Side chains at the interface between a nanobody and a bacterial RNase H domain

Our target is a bacterial protein containing an RNase H type-1 domain. The site we are looking at spans a helical surface, an adjoining loop and a strand.

Here is the target: MKYVRVYTDGAIRPEKGVSGLAAVVRDESGQIRHWWSRRAGRMTCNEAEYAAVILALESLRPMQPQEVHVYSDSQVVVQQMRGLATARAPAMRQAQARLRALIVQFEQVTFHHVPREQNRLADALANEVLDGKRGFDG

And here is the starting binder, a nanobody of 118 residues: EVQLVESGGGVVQPGRSLRLSCAASGFTISDYLMHWVRQAPGKGLEWIGNINRDGHTEYNPSLKSLVTISRDDSTNTLYLQMNSLRAEDTAIYYCARVYYETSRIDYWGKGTLVTVSS

Computed backbone of the complex, before any changes:
Amino acid sequence: MKYVRVYTDGAIRPEKGVSGLAAVVRDESGQIRHWWSRRAGRMTCNEAEYAAVILALESLRPMQPQEVHVYSDSQVVVQQMRGLATARAPAMRQAQARLRALIVQFEQVTFHHVPREQNRLADALANEVLDGKRGFDG
Amino acid sequence: EVQLVESGGGVVQPGRSLRLSCAASGFTISDYLMHWVRQAPGKGLEWIGNINRDGHTEYNPSLKSLVTISRDDSTNTLYLQMNSLRAEDTAIYYCARVYYETSRIDYWGKGTLVTVSS
């Protein structure tokens, strides 16, 4: 696929020390082509949002897309990746740096905000892994 | 016309320091997120770090103790200070501009070659 839209979401269950990460690829017609989900350890909500984007790019790298458009319902992630806001917490700075290192391995990656109600599948997949021990790939 | 011109590359001995410059024209450098990126022979691109509009820097964790990015707004110039150079730092070094509305890298410099050789 030359042009990829990937929708990401991170969810947390702080009382259990777990997070769920999801990425959903849609083609130009809106059809789901790929999806990934992973259960992860304790992190904040903002850290989980970053980790979901990292999951998406790591999973997309072998497919060598020409352009990747990342959709996130996190204004924090989108604004920080666009250079319009500054990450202050050390864990957020580390996640951002990890993401920057991944981005240069692609021809182009762009970040876009999507309202939460338009990100329902990624949200559902992220929450689904919070109750299981393993993520899913599709 | 937007232009980015890197300079300061050359042959340098291991253990030495080197400062690279990226002269920007056609835009105000402090209005953009700016990257330094390098490509070693036969390798893919490696992100070094960036400096945002507010002057905050982020670095590749593997390089954090060896590099410093700075900016001089009066000369519209981006800098990369590299210390304790090693043979593995031999690469073409690029600066790049990010267009904030899309996060797209819209301009790259032509690059400057740094060769670390004894």
């Amino acid at each position: 696929m030359k042009y990829v839209r990937v929708y990401t979401d991170g969810a947390i269950r702080p009382e259990k020390g777990v997070s769920g990460l999801a990425a959903v690829v849609r083609d130009e017609s809106g059809q789901i082509r790929h999806w990934w989900s992973r259960r992860a350890g304790r992190m904040t909500c903002n850290e989980a949002e970053y980790a979901a984007v990292i999951l998406a790019l790591e999973s997309l790298r072998p497919m060598q897309p020409q352009e990747v458009h990342v959709y996130s319902d996190s204004q924090v992630v989108v604004q920080q990746m666009r250079g319009l806001a500054t990450a202050r917490a050390p864990a957020m700075r580390q996640a951002q740096a990890r993401l920057r290192a991944l981005i240069v391995q692609f021809e182009q990656v762009t970040f876009h905000h999507v309202p939460r109600e338009q990100n329902r599948l990624a949200d559902a997949l992220a929450n689904e892994v919070l109750d299981g021990k393993r993520g899913f790939d599709g | 016309e937007v232009q980015l011109v890197e300079s300061g590359g050359g042959v340098v001995q291991p253990g030495r320091s080197l400062r690279l410059s990226c002269a920007a024209s056609g835009f105000t450098i402090s209005d953009y997120l700016m990257h330094w990126v390098r490509q070693a022979p036969g390798k893919g691109l490696e992100w070094i770090g960036n400096i945002n509009r507010d002057g905050h820097t982020e670095y590749n964790p593997s390089l954090k103790s060896l590099v410093t990015i700075s900016r001089d707004d009066s000369t519209n110039t981006l800098y990369l200070q590299m210390n304790s150079l090693r043979a593995e730092d031999t690469a073409i070094y690029y600066c790049a501009r990010v267009y904030y509305e899309t996060s797209r890298i819209d301009y790259w410099g032509k690059g400057t070659l740094v060769t670390v050789s004894s």

Every structure and every effect on binding here is computed, not measured. Numbering is sequential along each chain and follows no antibody scheme.

At the outset, the binder's framework residues Leu45 and Trp47 lie against a target helix, CDR2 meets the loop, and CDR3 reaches the strand. Each mutant is built on the best design so far, the current lead.

We begin with threonine in place of the binder's His56, which rests on target Thr86 from CDR2, and serine in place of Tyr99, a CDR3 residue with no steady target contact. For predicted binding, the pair is highly beneficial, and both substitutions stay. Thr56 still rests on Thr86, and Ser99 grazes target Arg82. Binder Asp54 gains a hydrogen bond to Thr86, while Asn52 and Ser103 settle against target Gly83 and Met81, respectively. Binder Arg104 loses its salt bridge to target Glu67, and Ile105 its backbone hydrogen bond to target Gln108. Smaller side chains may let the binder reseat itself, but we cannot credit either alone.

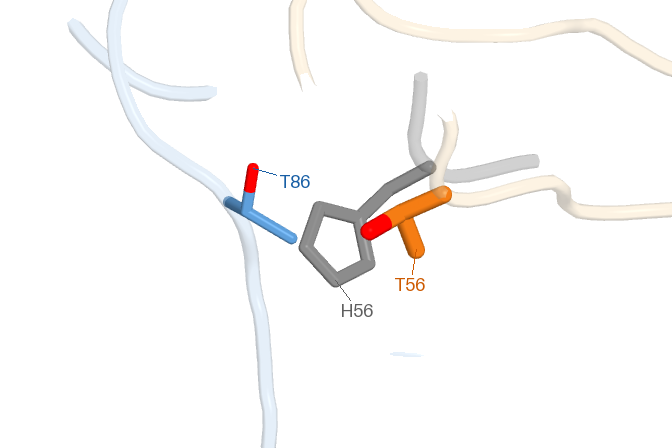
Threonine in place of His56 beside target Thr86, with the old side chain gray, the new one orange and the target blue. Throughout, dashed lines are the polar contacts of just the one model drawn; the text goes by what most predictions agree on, which may be fewer bonds.

Next comes lysine in place of Tyr100, which leans on target Leu84 from CDR3. Swapped into the current lead, lysine boosts predicted binding, and it is carried forward. It too lies against Leu84, presumably through its hydrocarbon stem, so the contacts do not explain the gain.

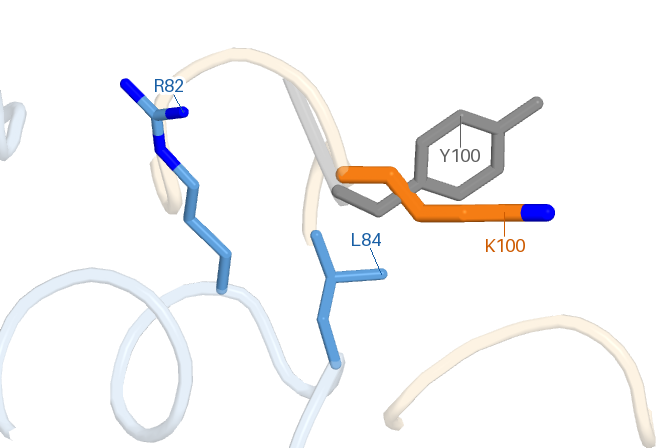
Lysine in place of Tyr100, with target Arg82 and Leu84.

Now take tyrosine in place of His35 in CDR1, and leucine in place of Ser103 in CDR3. The histidine touches target Arg100; the serine sits against target Met81 and Arg82 and hydrogen-bonds to the backbone of Phe111. What this pair does, basically, is sharply reduce predicted binding. The mutant has no reliable placement on the target, and either larger side chain might be crowding the interface.

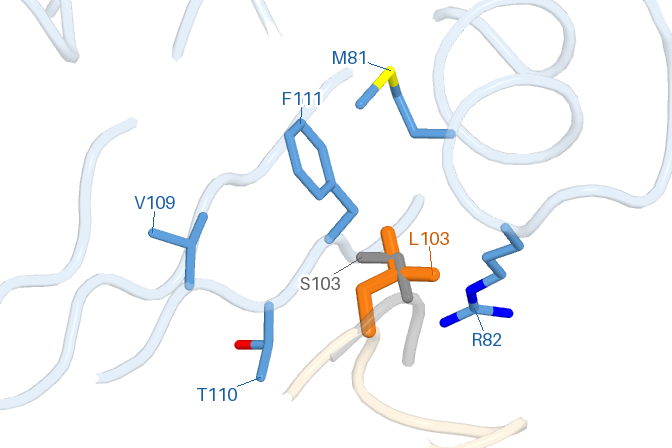
Leucine in place of Ser103, with target Met81, Arg82 and Phe111.

In CDR2 we try aspartate in place of Asn50, which brushes target Arg100, and glutamate in place of Asn52, which touches target Gly83 and hydrogen-bonds to Thr86. After these substitutions, the expected affinity is far lower. No dependable complex emerges; partly burying two new negative charges may be costly.

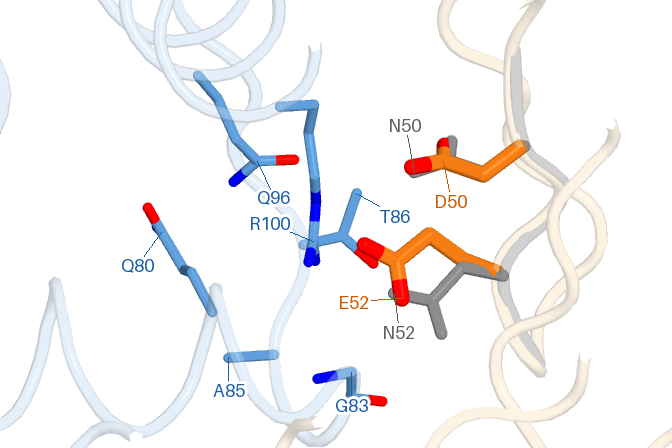
Aspartate and glutamate in place of Asn50 and Asn52, overlaid on the lead's pose near target Gly83, Thr86 and Arg100.

Staying in CDR2, we put glycine in place of Thr56, which contacts target Thr86, and aspartate in place of Glu58, which lies along target Arg93 and forms a salt bridge with it. By the model's reckoning, this mutant is a weaker binder than the current lead. Aspartate keeps the salt bridge, but both positions lose their packing. Binder Asn52 also lets go of target Gly83 and Thr86, and binder Arg53 loses its hydrogen bond to the Gly83 backbone. Shortening these side chains seems to loosen much of CDR2.

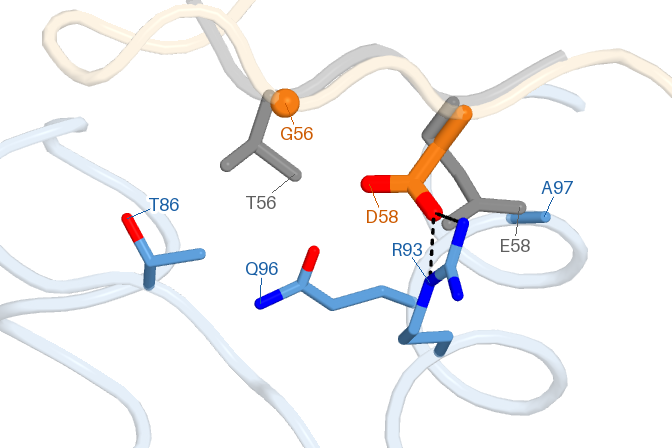
Glycine and aspartate in place of Thr56 and Glu58, with target Thr86 and Arg93.

In CDR3, consider glutamate in place of Lys100, which contacts target Leu84, and tyrosine in place of Glu101, whose backbone hydrogen-bonds to target Arg82. The binder bearing both is predicted to stick far worse than the current lead. Its position is uncertain, so contacts offer no explanation.

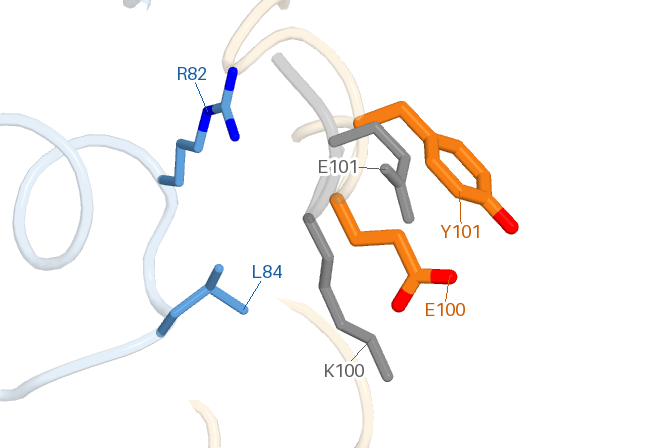
Glutamate and tyrosine in place of Lys100 and Glu101, with target Arg82 and Leu84.

Over in CDR1, we put phenylalanine in place of Leu33, which sits against target Gly83. For modelled binding, this is very harmful, and no convincing arrangement appears. Against a glycine, the leucine is already close to the target's backbone, probably leaving little room for a ring.

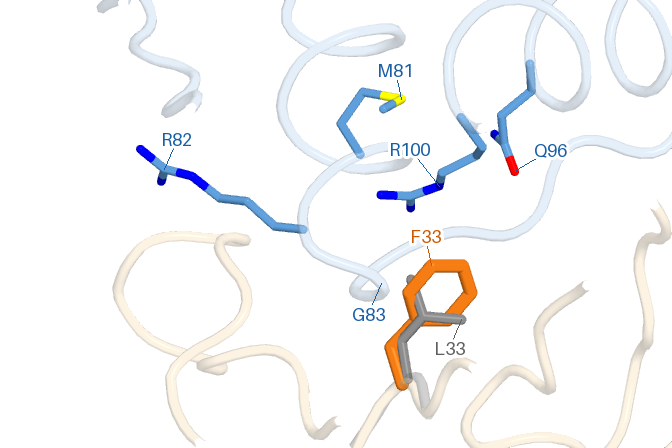
Phenylalanine in place of Leu33, overlaid on the lead's pose near target Gly83.

What about leucine in place of Arg104? This CDR3 arginine lies across target Gln108 and Thr110, hydrogen-bonding to the former. Swapped into the current lead, leucine severely impairs predicted binding. The binder finds no clear seat, perhaps because this strand favors a side chain that can hydrogen-bond.

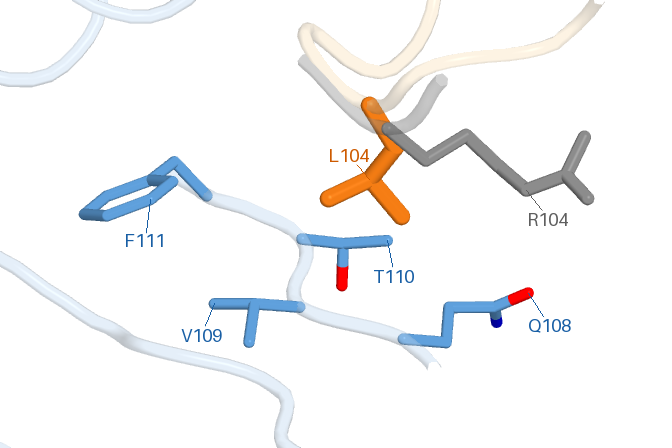
Leucine in place of Arg104, overlaid on the lead's pose near target Gln108 and Thr110.

Next door we put phenylalanine in place of Ser103, the serine nestled among target Met81, Arg82 and Phe111. What phenylalanine does is greatly reduce computed binding, leaving the complex poorly defined. The ring cannot make serine's side-chain hydrogen bond and is probably too large.

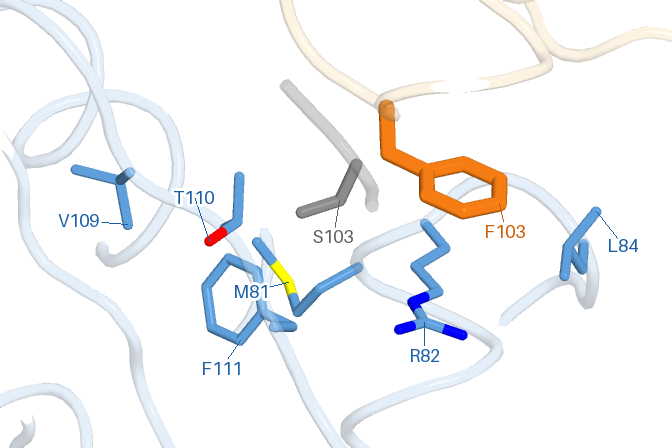
Phenylalanine in place of Ser103, with target Met81, Arg82 and Phe111.

Then we try leucine in place of that same Ser103, this time alone. After this substitution, the predicted affinity is far lower, with no settled placement. So leucine does harm even without tyrosine at binder position 35, and bulk is again the likely problem.

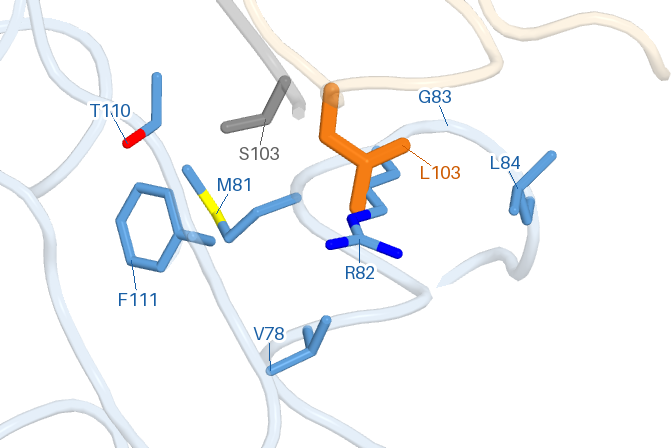
Leucine in place of Ser103, overlaid on the lead's pose near target Met81, Arg82 and Phe111.

Another mutant has arginine in place of Asn52, the partner of target Gly83 and Thr86, and glycine in place of Ser103, which bonds to target Phe111. By the model's reckoning, it is a much weaker binder than the current lead. It cannot be placed reliably. Arginine may be too long for the target loop, though this pair cannot separate the two effects.

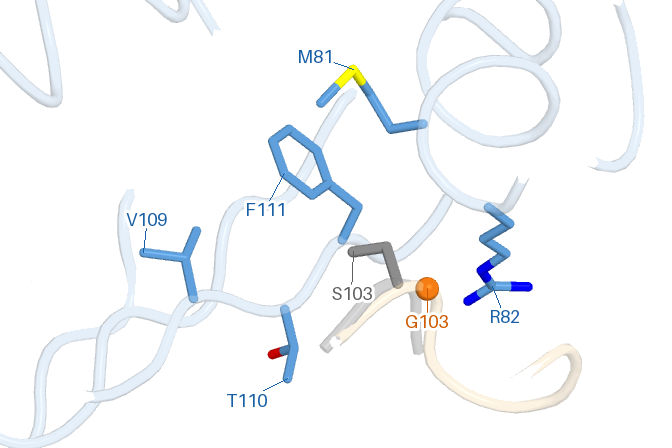
Glycine in place of Ser103, overlaid on the lead's pose near target Met81, Arg82 and Phe111.

Within CDR3, we combine tyrosine in place of Val98, which skims target Met81 and Arg82, with leucine in place of Arg104, the contact for target Gln108 and Thr110. The binder bearing these is expected to stick far worse than the current lead. Its geometry is unresolved, and since this leucine is damaging alone, we learn little about the tyrosine.

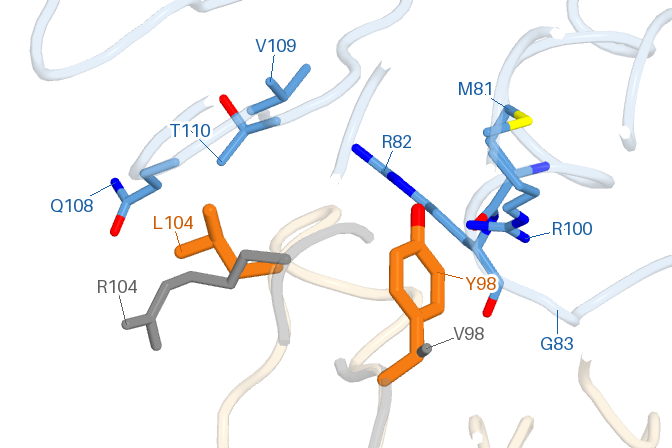
Tyrosine and leucine in place of Val98 and Arg104, overlaid on the lead's pose near target Met81, Arg82, Gln108 and Thr110.

Now we put tyrosine in place of Glu58, the salt-bridge partner of target Arg93, and methionine in place of Ser103, beside target Met81 and Arg82. For predicted binding, the combination is very harmful. No trustworthy complex results; the lost charge, the added bulk or both could be responsible.

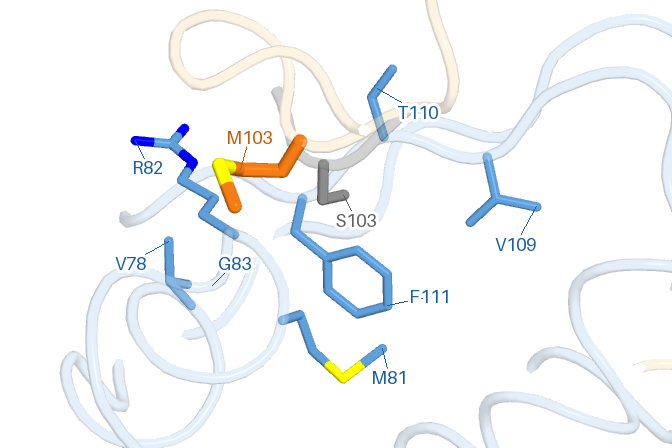
Methionine in place of Ser103, overlaid on the lead's pose near target Met81, Arg82 and Phe111.

Back in CDR2, we try isoleucine in place of Thr57, whose backbone hydrogen-bonds to target Arg93. Swapped in, it does not appreciably alter predicted binding, and the current lead keeps threonine. The backbone bond persists, although binder Arg53 loses one to the backbone of target Leu84. A main-chain contact probably depends little on the side chain.

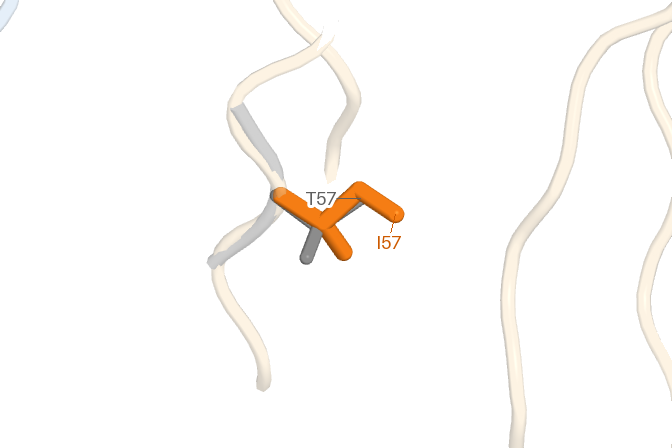
Isoleucine in place of Thr57, with no target residue near enough to draw.

In CDR3 again, take phenylalanine in place of Ser99, which grazes target Arg82, and threonine in place of Ser103, among target Met81, Arg82 and Phe111. What these do, basically, is cut modelled binding steeply, leaving no clear docking position. Either added bulk could be at fault; a ring at 99 also recalls the tyrosine of the lower-ranked starting design.

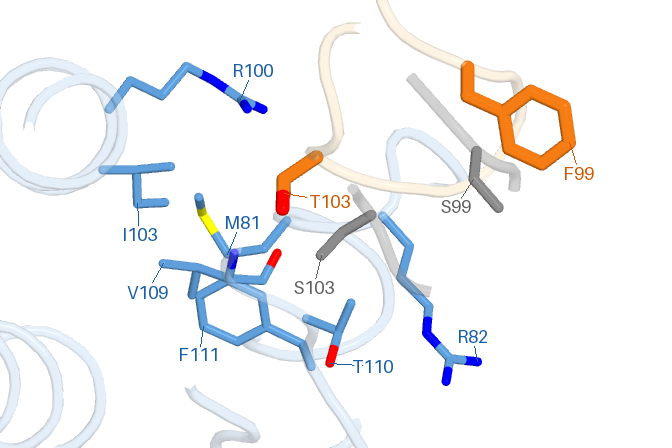
Phenylalanine and threonine in place of Ser99 and Ser103, with target Met81, Arg82 and Phe111.

Now consider glycine in place of Ser103, which bonds to target Phe111, and threonine in place of Arg104, which bonds to target Gln108. After these substitutions, the predicted affinity is far higher, and both are kept. Gly103 lightly touches target Met81, Arg82, Arg100, Val109 and Phe111. Thr104 hydrogen-bonds to the backbone of target Val109 and rests on Thr110, while binder Asn52 gains a hydrogen bond to the backbone of target Ala85. Together, the smaller residues may let CDR3 fit the strand more closely. Glycine's presence here also suggests that arginine at 52 was the trouble in the earlier pairing.

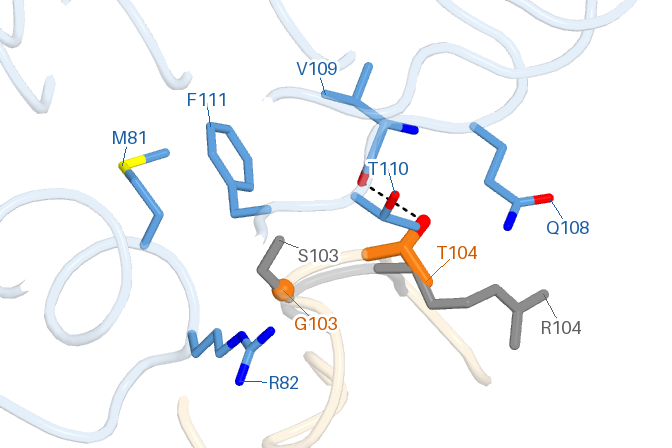
Glycine and threonine in place of Ser103 and Arg104, with target Gln108, Val109, Thr110 and Phe111.

That mutant is the best overall, predicted to bind far better than the start. It carries Thr56, Ser99, Lys100, Gly103 and Thr104.

Here is its sequence: EVQLVESGGGVVQPGRSLRLSCAASGFTISDYLMHWVRQAPGKGLEWIGNINRDGTTEYNPSLKSLVTISRDDSTNTLYLQMNSLRAEDTAIYYCARVSKETGTIDYWGKGTLVTVSS

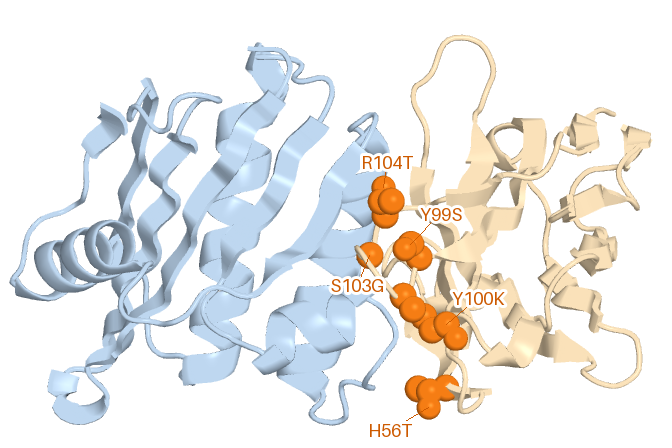
The whole final complex, with the target pale blue, the binder pale orange and side chains that differ from the start as orange spheres.

So what does this target want? Against its helix, from Ala97 to Val104, the favored design keeps the binder's hydrophobic Leu45 and Trp47, neither of them varied here, along with His35. Against the target loop, the predictions favor binder Leu33, Lys100 and a polar CDR2, with Asn52, Arg53 and Asp54 supplying hydrogen bonds and Thr56 adding packing. Binder Asp54 and Glu58 pair their negative charges with target Arg88 and Arg93.

In CDR3, the predictions favor small residues: serine at 99, and glycine at 103 together with threonine at 104. In that arrangement, binder Thr102 and Thr104 hydrogen-bond to the target strand's backbone at Phe111 and Val109. The predictions argue against bulk at binder position 103, a ring at 33 and leucine at 104. Less certainly, because those substitutions come in pairs, they also disfavor new charges at 50 and 52 and shorter side chains at 56 and 58.